# Design review: a minibinder for Bacillaceae dUTPase

The target was dUTPase from Bacillaceae.

Target sequence: MTLKNWFEKQRKLDHYIETTQAVTQDSLFTKKQVAFLVELGELANETRCFKFWSKKPASEKSIILEEYIDGFHFLLSLGIELGFENETEWKEEQVDTDLTSLFKGMYQELAVLSPEVNIEKYQHLFSMYISLGSALGFTRAEMEAAYDEKNAINYQRQESGY

Starting binder sequence: SRFFSSDDDDEDREKEKDAIPLVGFVMYIFLQEHPNVSEDVQELIDEIYDAAQALAYSDDDDVDELMERLLDLITEAVEFFASQ

A model of the two together, with the target as the first chain:
Amino acid sequence: MTLKNWFEKQRKLDHYIETTQAVTQDSLFTKKQVAFLVELGELANETRCFKFWSKKPASEKSIILEEYIDGFHFLLSLGIELGFENETEWKEEQVDTDLTSLFKGMYQELAVLSPEVNIEKYQHLFSMYISLGSALGFTRAEMEAAYDEKNAINYQRQESGY
Amino acid sequence: SRFFSSDDDDEDREKEKDAIPLVGFVMYIFLQEHPNVSEDVQELIDEIYDAAQALAYSDDDDVDELMERLLDLITEAVEFFASQ
């Protein structure tokens, strides 16, 4: 599946949700940005990478993948809000295998992301999130399957919420 | 995540209670390291730290109110960074 197809699916989902919820566009960027910051915290907590005082293992891979895909929905949605869906490419970077450093970088870039146009900053954030997924041990095929499953669930929730 | 999740609302709330203080402390660190620390920014720094600590150590009775407070402060931090 091409990245353009992922943005297309996300755009349709976002439009469906926003129409069904009668949401105004004026406040969505910051709300999605904050929601993604919270989702990064949920993902980090499942990995336990920063808990050096604990010997508890990370959560099962399926649980971590679910949280990762929730964050991926926000990442795609932010790209659509910024208008970068046609100019964003799947780019691999050299991966820092230290998860704590990857999360810190994600927080730093996401916290200062502006609604003003800066495609290079969004593309960097996107590449960092892809690199985080690779460091967590996920293949592109696993990410695609989990995205499609979650996307279908999100439509079901909206249709049944009448 | 509540926005893109089909999980039980109680599970989402538990995940959020654990994650939101982490985000608060991260914003606290980033604000302290910012080169333009005015008195208004210093007040935000102090409020975020206190709110993150209050939520992290809260019991079940106050969680919703403390989460809403900290999310508002995180939003203020994000808006500050966007204005720079």
């Amino acid at each position: 599946m091409t990245l353009k197809n992922w943005f297309e699916k996300q755009r349709k989902l976002d439009h469906y949700i926003e129409t069904t919820q009668a949401v105004t566009q004026d406040s969505l960027f910051t709300k999605k940005q904050v929601a993604f910051l919270v989702e990064l915290g949920e993902l980090a907590n499942e990995t336990r990478c920063f808990k050096f005082w604990s010997k508890k293992p990370a959560s099962e891979k399926s649980i971590i993948l679910e949280e990762y895909i929730d964050g991926f929905h926000f990442l795609l949605s932010l790209g659509i809000e910024l208008g970068f869906e046609n100019e964003t490419e799947w780019k691999e970077e050299q991966v820092d295998t230290d998860l704590t450093s990857l999360f810190k970088g994600m927080y730093q870039e996401l916290a200062v992301l502006s609604p003003e146009v800066n495609i290079e900053k969004y593309q960097h954030l996107f590449s960092m999130y892809i690199s985080l997924g690779s460091a967590l041990g996920f293949t592109r095929a696993e990410m695609e399957a989990a995205y499609d499953e979650k996307n279908a669930i999100n439509y079901q929730r909206q249709e049944s919420g009448y | 995540s509540r926005f893109f999740s089909s999980d039980d609302d109680d599970e989402d709330r538990e995940k959020e209670k654990d994650a939101i203080p982490l985000v608060g402390f991260v914003m606290y660190i980033f604000l302290q390291e910012h080169p333009n620390v005015s008195e208004d920014v210093q007040e935000l720094i102090d409020e975020i730290y206190d709110a993150a600590q209050a939520l992290a150590y809260s019991d079940d009775d106050d969680v919703d109110e403390l989460m809403e407070r900290l999310l508002d402060l995180i939003t203020e931090a994000v808006e500050f960074f966007a204005s720079q």

All structures here were generated by a model, and every effect on binding was computed from those interfaces rather than measured.

## Helices 1 and 3 and the binder's first residue

The first variant combined E to R at position 16 with E to K at position 79, and predicted binding was greatly reduced. In the starting design, E16 in helix 1 lay near the like-charged target residue E42, while E79 in helix 3 only grazed target T30. Removing that repulsion might have looked helpful, but the variant had no reliable bound pose, and neither charge reversal could be blamed individually.

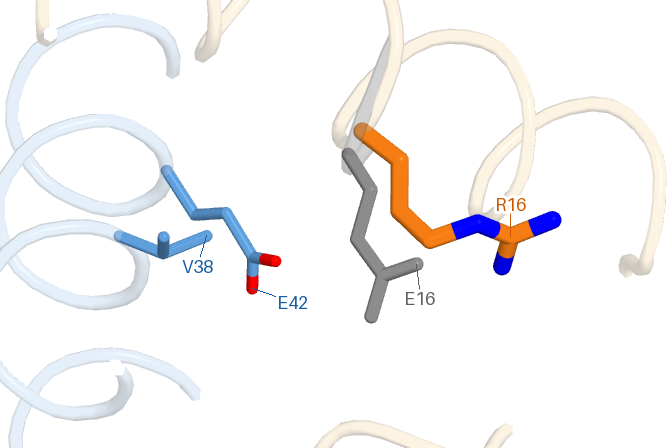
E to R at position 16, overlaid on the earlier pose near target V38 and E42, with the old side chain gray, the new one orange and target residues blue. Only one of the repeated predictions is pictured each time, with dashes for its possible hydrogen bonds; the discussion ignores those that don't recur across predictions.

Changing A to G at position 19 was computed to be highly unfavorable. A19, in helix 1, had rested against target G41 and E42, and without it the model could not place the binder with confidence. Glycine removes the methyl group and tends to destabilize helices, and either effect could have contributed.

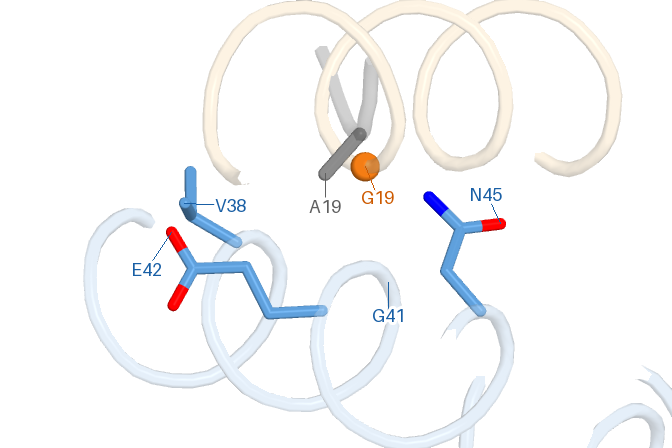
A to G at position 19, with target V38, G41, E42 and N45.

With S to Y at position 1 and V to M at position 23, the binder was predicted to bind far worse. S1, in the N-terminal loop, had made a backbone hydrogen bond to target E42, and V23 in helix 1 had nestled against target L37 and Y107. Both replacements were larger, but no dependable pose emerged to show which was at fault.

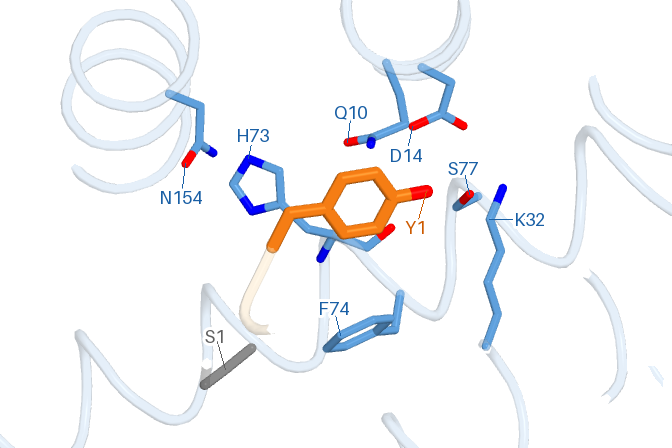
S to Y at position 1, overlaid on the earlier pose, with target residues including K32, H73, F74 and N154.

Mutating F to Y at position 81 lowered predicted affinity. Both rings sat against target V112 from helix 3, so the contacts did not explain the loss. The added hydroxyl may have been a poor match for this nonpolar neighbor.

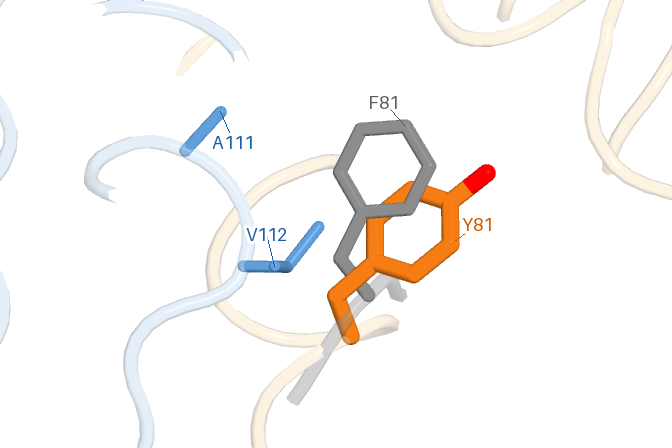
F to Y at position 81, with target A111 and V112.

The pairing of L to E at position 71 and F to L at position 81 was predicted to be very damaging. L71, in helix 3, had brushed target V34 and V38, whereas E71 kept no consistent contact. L81 only skimmed target A111 and V112, and binder L22 lost its packing against target F50. The new charge, the smaller side chain at 81, or both may have loosened the helical face.

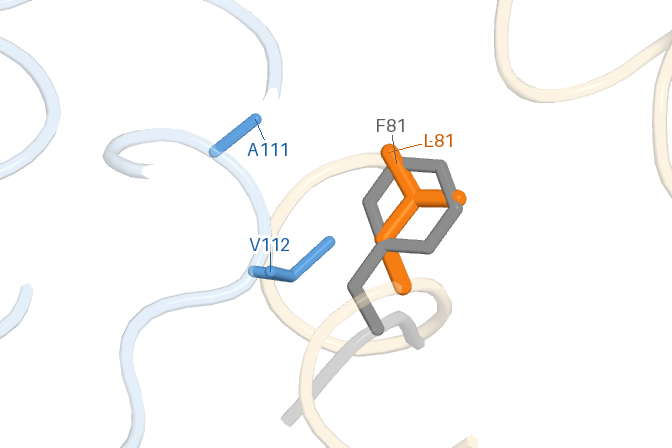
F to L at position 81, with target A111 and V112.

On its own, V to M at position 23 sharply reduced predicted binding. Valine's contacts with target L37 and Y107 gave way to an uncertain pose, suggesting that this site suited a compact side chain better than a long one. This mutation was enough to account for the earlier double variant's result, leaving the effect of Y1 unknown.

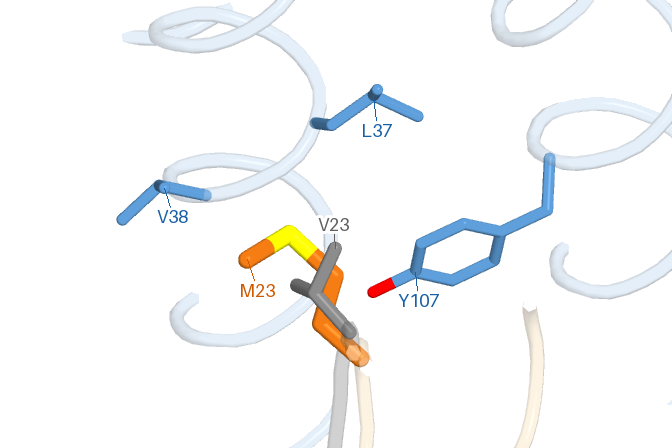
V to M at position 23, with target L37, V38 and Y107.

## The N-terminal loop and the far end of helix 1

After F to Y at position 3, predicted binding was essentially unchanged. F3 had made only glancing contact with target I17, while Y3 lay against target I17, K32 and F74. The fuller contact brought no clear benefit, and the starting sequence remained the best design so far.

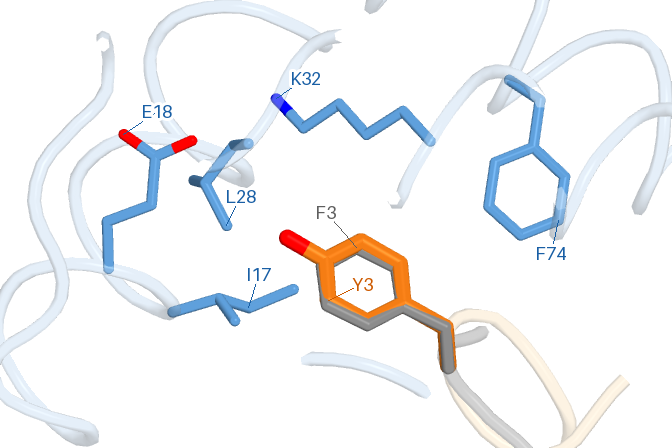
F to Y at position 3, with target I17, E18, L28, K32 and F74.

Replacing F with M at position 30 improved predicted binding. The phenylalanine in helix 1 had contacted target Y107, Q108 and A111, and methionine kept Q108 and A111 while giving up Y107. Added contact therefore did not explain the gain, though a flexible nonpolar chain may have fitted more comfortably than a rigid ring. This variant became the best design so far.

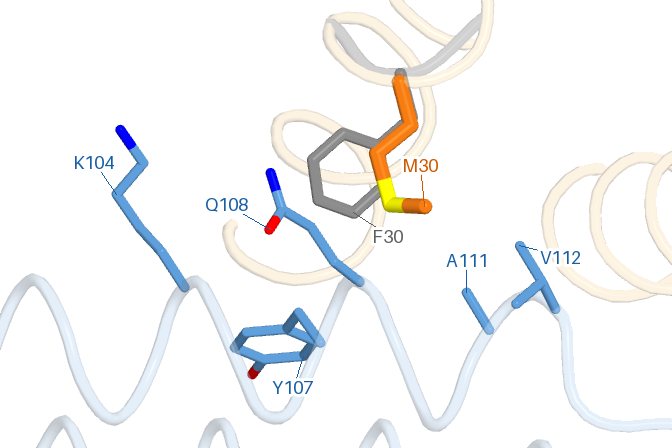
F to M at position 30, with target K104, Y107, Q108, A111 and V112.

On that background, M to I at position 27 was predicted to be tolerated, with no clear gain. The shorter, branched side chain in helix 1 hardly reached target A111, against which methionine had packed. Elsewhere, binder F3 gained contact with target A35, and binder D7 came near the like-charged target E66. M27 was retained.

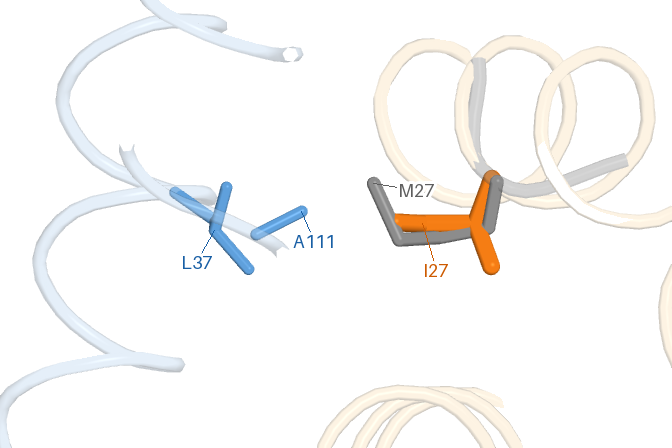
M to I at position 27, with target L37 and A111.

The next variant carried F to Y at position 4 and D to K at position 7, and its predicted affinity was higher. Y4 preserved the loop's packing against target L13, H73 and F74, also contacted I17 and N154, and hydrogen-bonded to target Q10, D14 and S77. D7 had only grazed target R157, whereas K7 lay against target I153. Binder F3 also settled against target L28, K31 and K32.

Tyrosine seemed well suited to a nonpolar pocket with polar partners for its hydroxyl, but the two mutations were not tested separately. Both joined M30 in the best design so far.

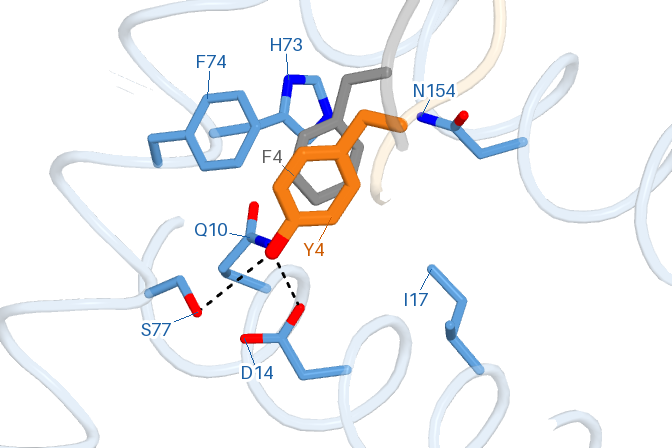
F to Y at position 4, with target Q10, D14, I17, H73, F74, S77 and N154.

## The helical face and the loop beside it

Tried again on this new background, A to G at position 19 still left the binder predicted to bind much worse. This time a pose was available, in which glycine made only faint contact with target V38, G41, E42 and N45. Alanine's close fit against G41 and E42 was gone, supporting the idea that its methyl group helped seat helix 1.

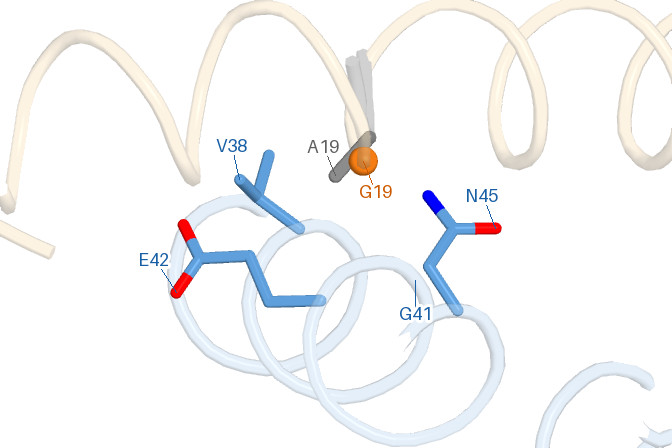
A to G at position 19, with target V38, G41, E42 and N45.

Swapping E for Q at position 79 made little difference to predicted affinity. Either side chain stayed at the fringe of target T30, so the charge seemed unimportant. In the loop, the backbone of binder S5 lost a hydrogen bond to target K150 and gained one to R157, while binder F3 slipped off target K31 and A35. The mutation was not kept.

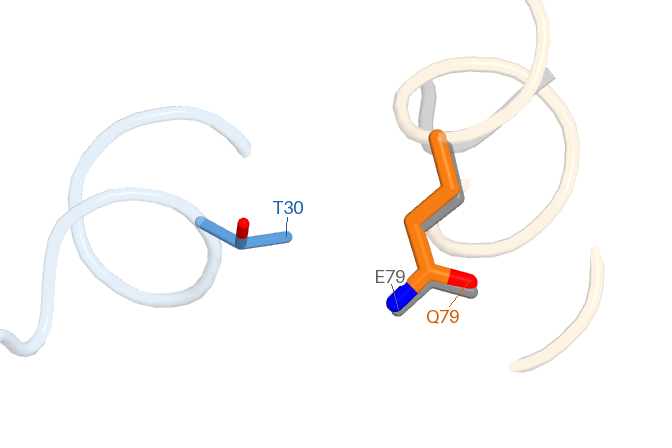
E to Q at position 79, with target T30.

Together, F to G at position 3 and V to F at position 23 were computed to be strongly unfavorable. F3 had been lying against target L28, K31, K32, A35 and F74, and V23 against target L37 and Y107. The variant had no trustworthy pose. Losing the loop's ring or crowding the valine site could each have been responsible.

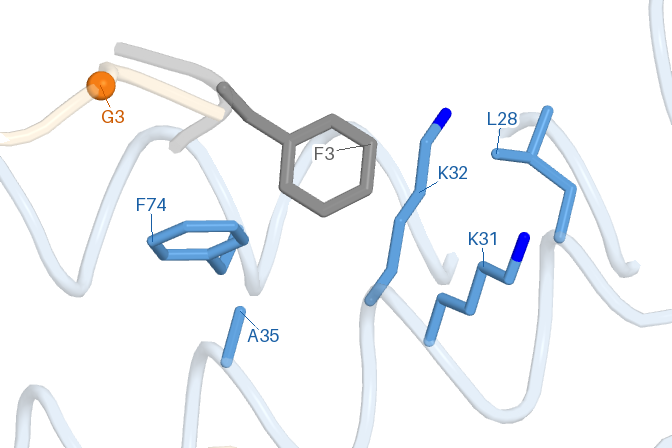
F to G at position 3, overlaid on the earlier pose, with target L28, K31, K32, A35 and F74.

Lengthening D to E at position 12 left predicted binding about the same. D12, in helix 1, had formed a salt bridge with target R157, while E12 sat near the acidic target residues E39 and E42. Binder K7 also lost contact with target I153. These apparently adverse changes did not explain the neutral result, and D12 stayed.

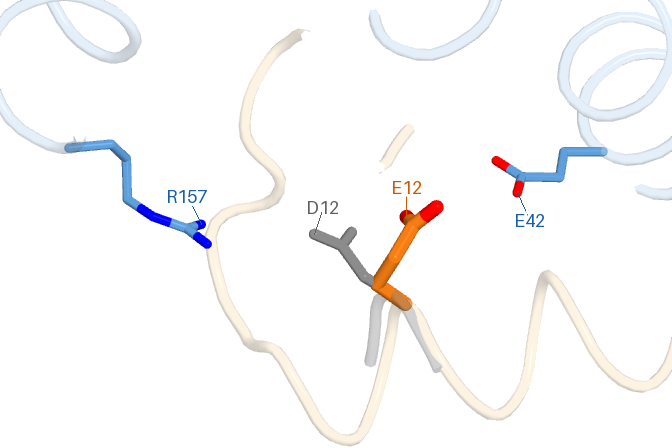
D to E at position 12, with target E42 and R157.

A variant with S to Q at position 5 and M to W at position 30 had much lower predicted affinity. Q5 reproduced serine's backbone hydrogen bonds to target K150 and N154, along with its hydrogen bond and packing against target R157. W30 touched target Y107 as well as Q108 and A111, just as phenylalanine had. The contacts offered no clear cause. Extra bulk at either position was plausible, but neither mutation was isolated.

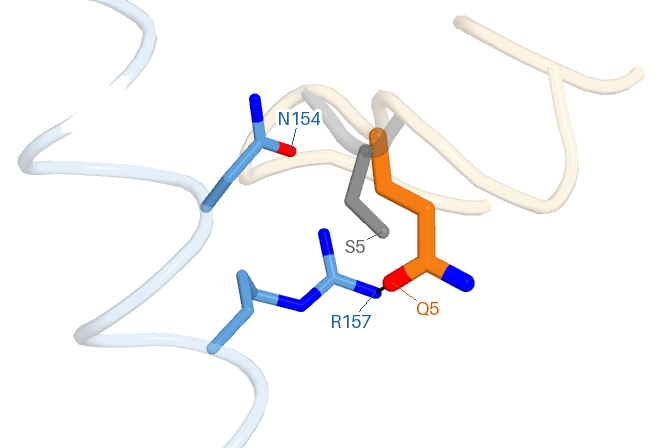
S to Q at position 5, with target N154 and R157.

Combining V to I at position 23 with M to E at position 30 was predicted to be severely damaging. I23 kept valine's contacts with target L37 and Y107, but E30 lost target A111 and scarcely reached Q108. Binder F3 also moved from target L28, K31 and K32 toward I17. A carboxylate probably suited the patch around A111 poorly, although isoleucine's extra size could also have mattered.

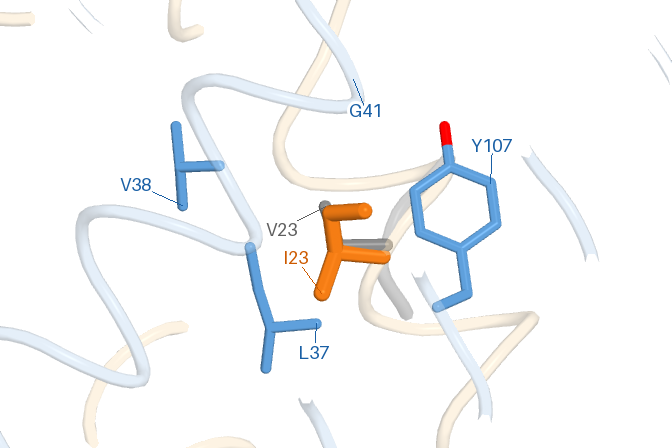
V to I at position 23, with target L37, V38, G41 and Y107.

## The loop near target K150, N154 and R157

Trimming S to G at position 5 was predicted to be advantageous. Glycine kept the backbone hydrogen bonds to target K150 and N154 but gave up serine's contacts with R157. The loop rearranged, with the backbone of binder S1 bonding to target R157 and binder R2 forming hydrogen bonds to target Q21. Meanwhile, binder S1, K7 and D9 lost their respective contacts with target F74, I153 and R157.

Glycine's small size and backbone freedom may have let the loop settle more favorably. G5 was added to the best design so far.

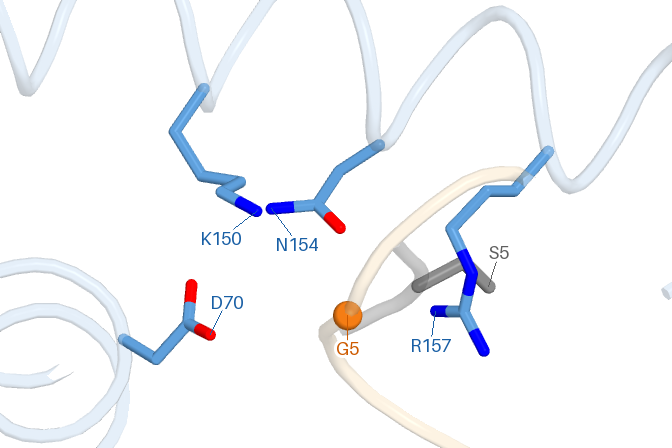
S to G at position 5, with target D70, K150, N154 and R157.

Substituting Y to R at position 4 caused a large drop in predicted affinity. Tyrosine's hydrogen bonds to target Q10, D14 and S77 and all its pocket packing disappeared, leaving R4 with only a backbone hydrogen bond to target R157. Binder S1 lost its bond to R157 and R2 lost those to Q21. New contacts, from binder S1 to target D70 and binder F3 to target N154, did not compensate. The pocket appeared to need an aromatic ring.

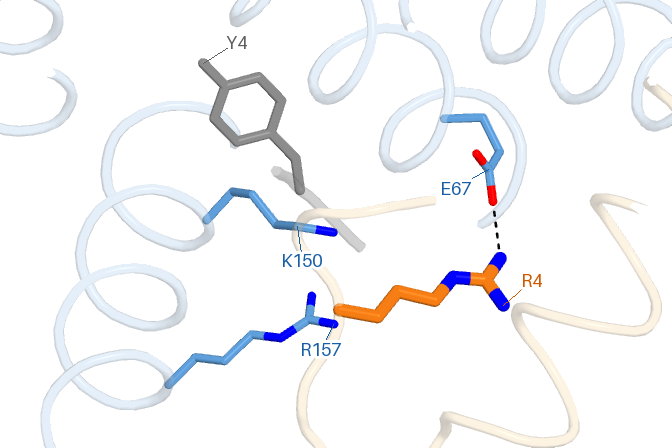
Y to R at position 4, with the earlier binder overlaid on the new pose near target E67, K150 and R157.

## What the target asks of a binder

The best design overall carried F to Y at position 4, S to G at position 5, D to K at position 7 and F to M at position 30. It was predicted to bind far better than the starting design, and its interface was modelled with confidence.

Final binder sequence: SRFYGSKDDDEDREKEKDAIPLVGFVMYIMLQEHPNVSEDVQELIDEIYDAAQALAYSDDDDVDELMERLLDLITEAVEFFASQ

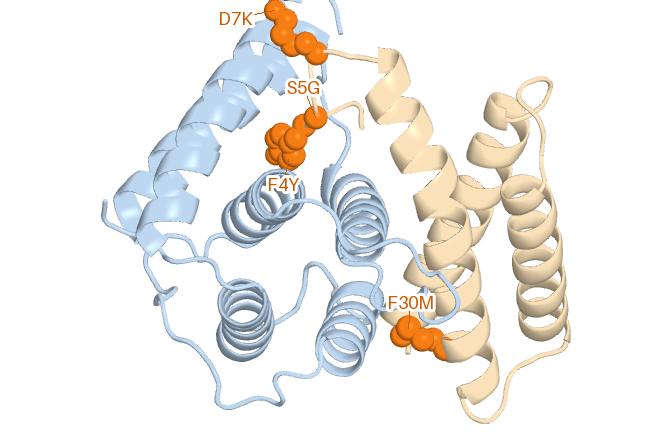
The whole final complex, with the target pale blue, the binder pale orange and side chains that differ from the start as orange spheres.

In the loop, the predictions favored an aromatic anchor at position 4. Tyrosine packed against target L13, I17, H73, F74 and N154 and bonded to Q10, D14 and S77, although its gain was shared with K7, which ended up against target Q156. Position 3 accepted either phenylalanine or tyrosine. Glycine was preferred at position 5, where the backbone supplied the bonds to target K150 and N154.

Along the helices, the predictions favored nonpolar side chains of well-matched size: alanine at 19 against target G41 and E42, valine at 23 against L37, V38 and Y107, methionine at 30 against Q108 and A111, and phenylalanine at 81 against A111 and V112. Binder positions 12, 27 and 79 tolerated conservative changes without benefit.

The predictions argued most clearly against arginine at 4, glycine at 19, methionine at 23 and, less strongly, tyrosine at 81. Other larger residues at 23, tryptophan or glutamate at 30, glutamate at 71, removal of the ring at 3 or 81, and charge reversals at 16 and 79 fared badly only in pairs, so they warrant caution rather than individual blame. Overall, the modelled interface favored close fit and a well-anchored loop over added bulk.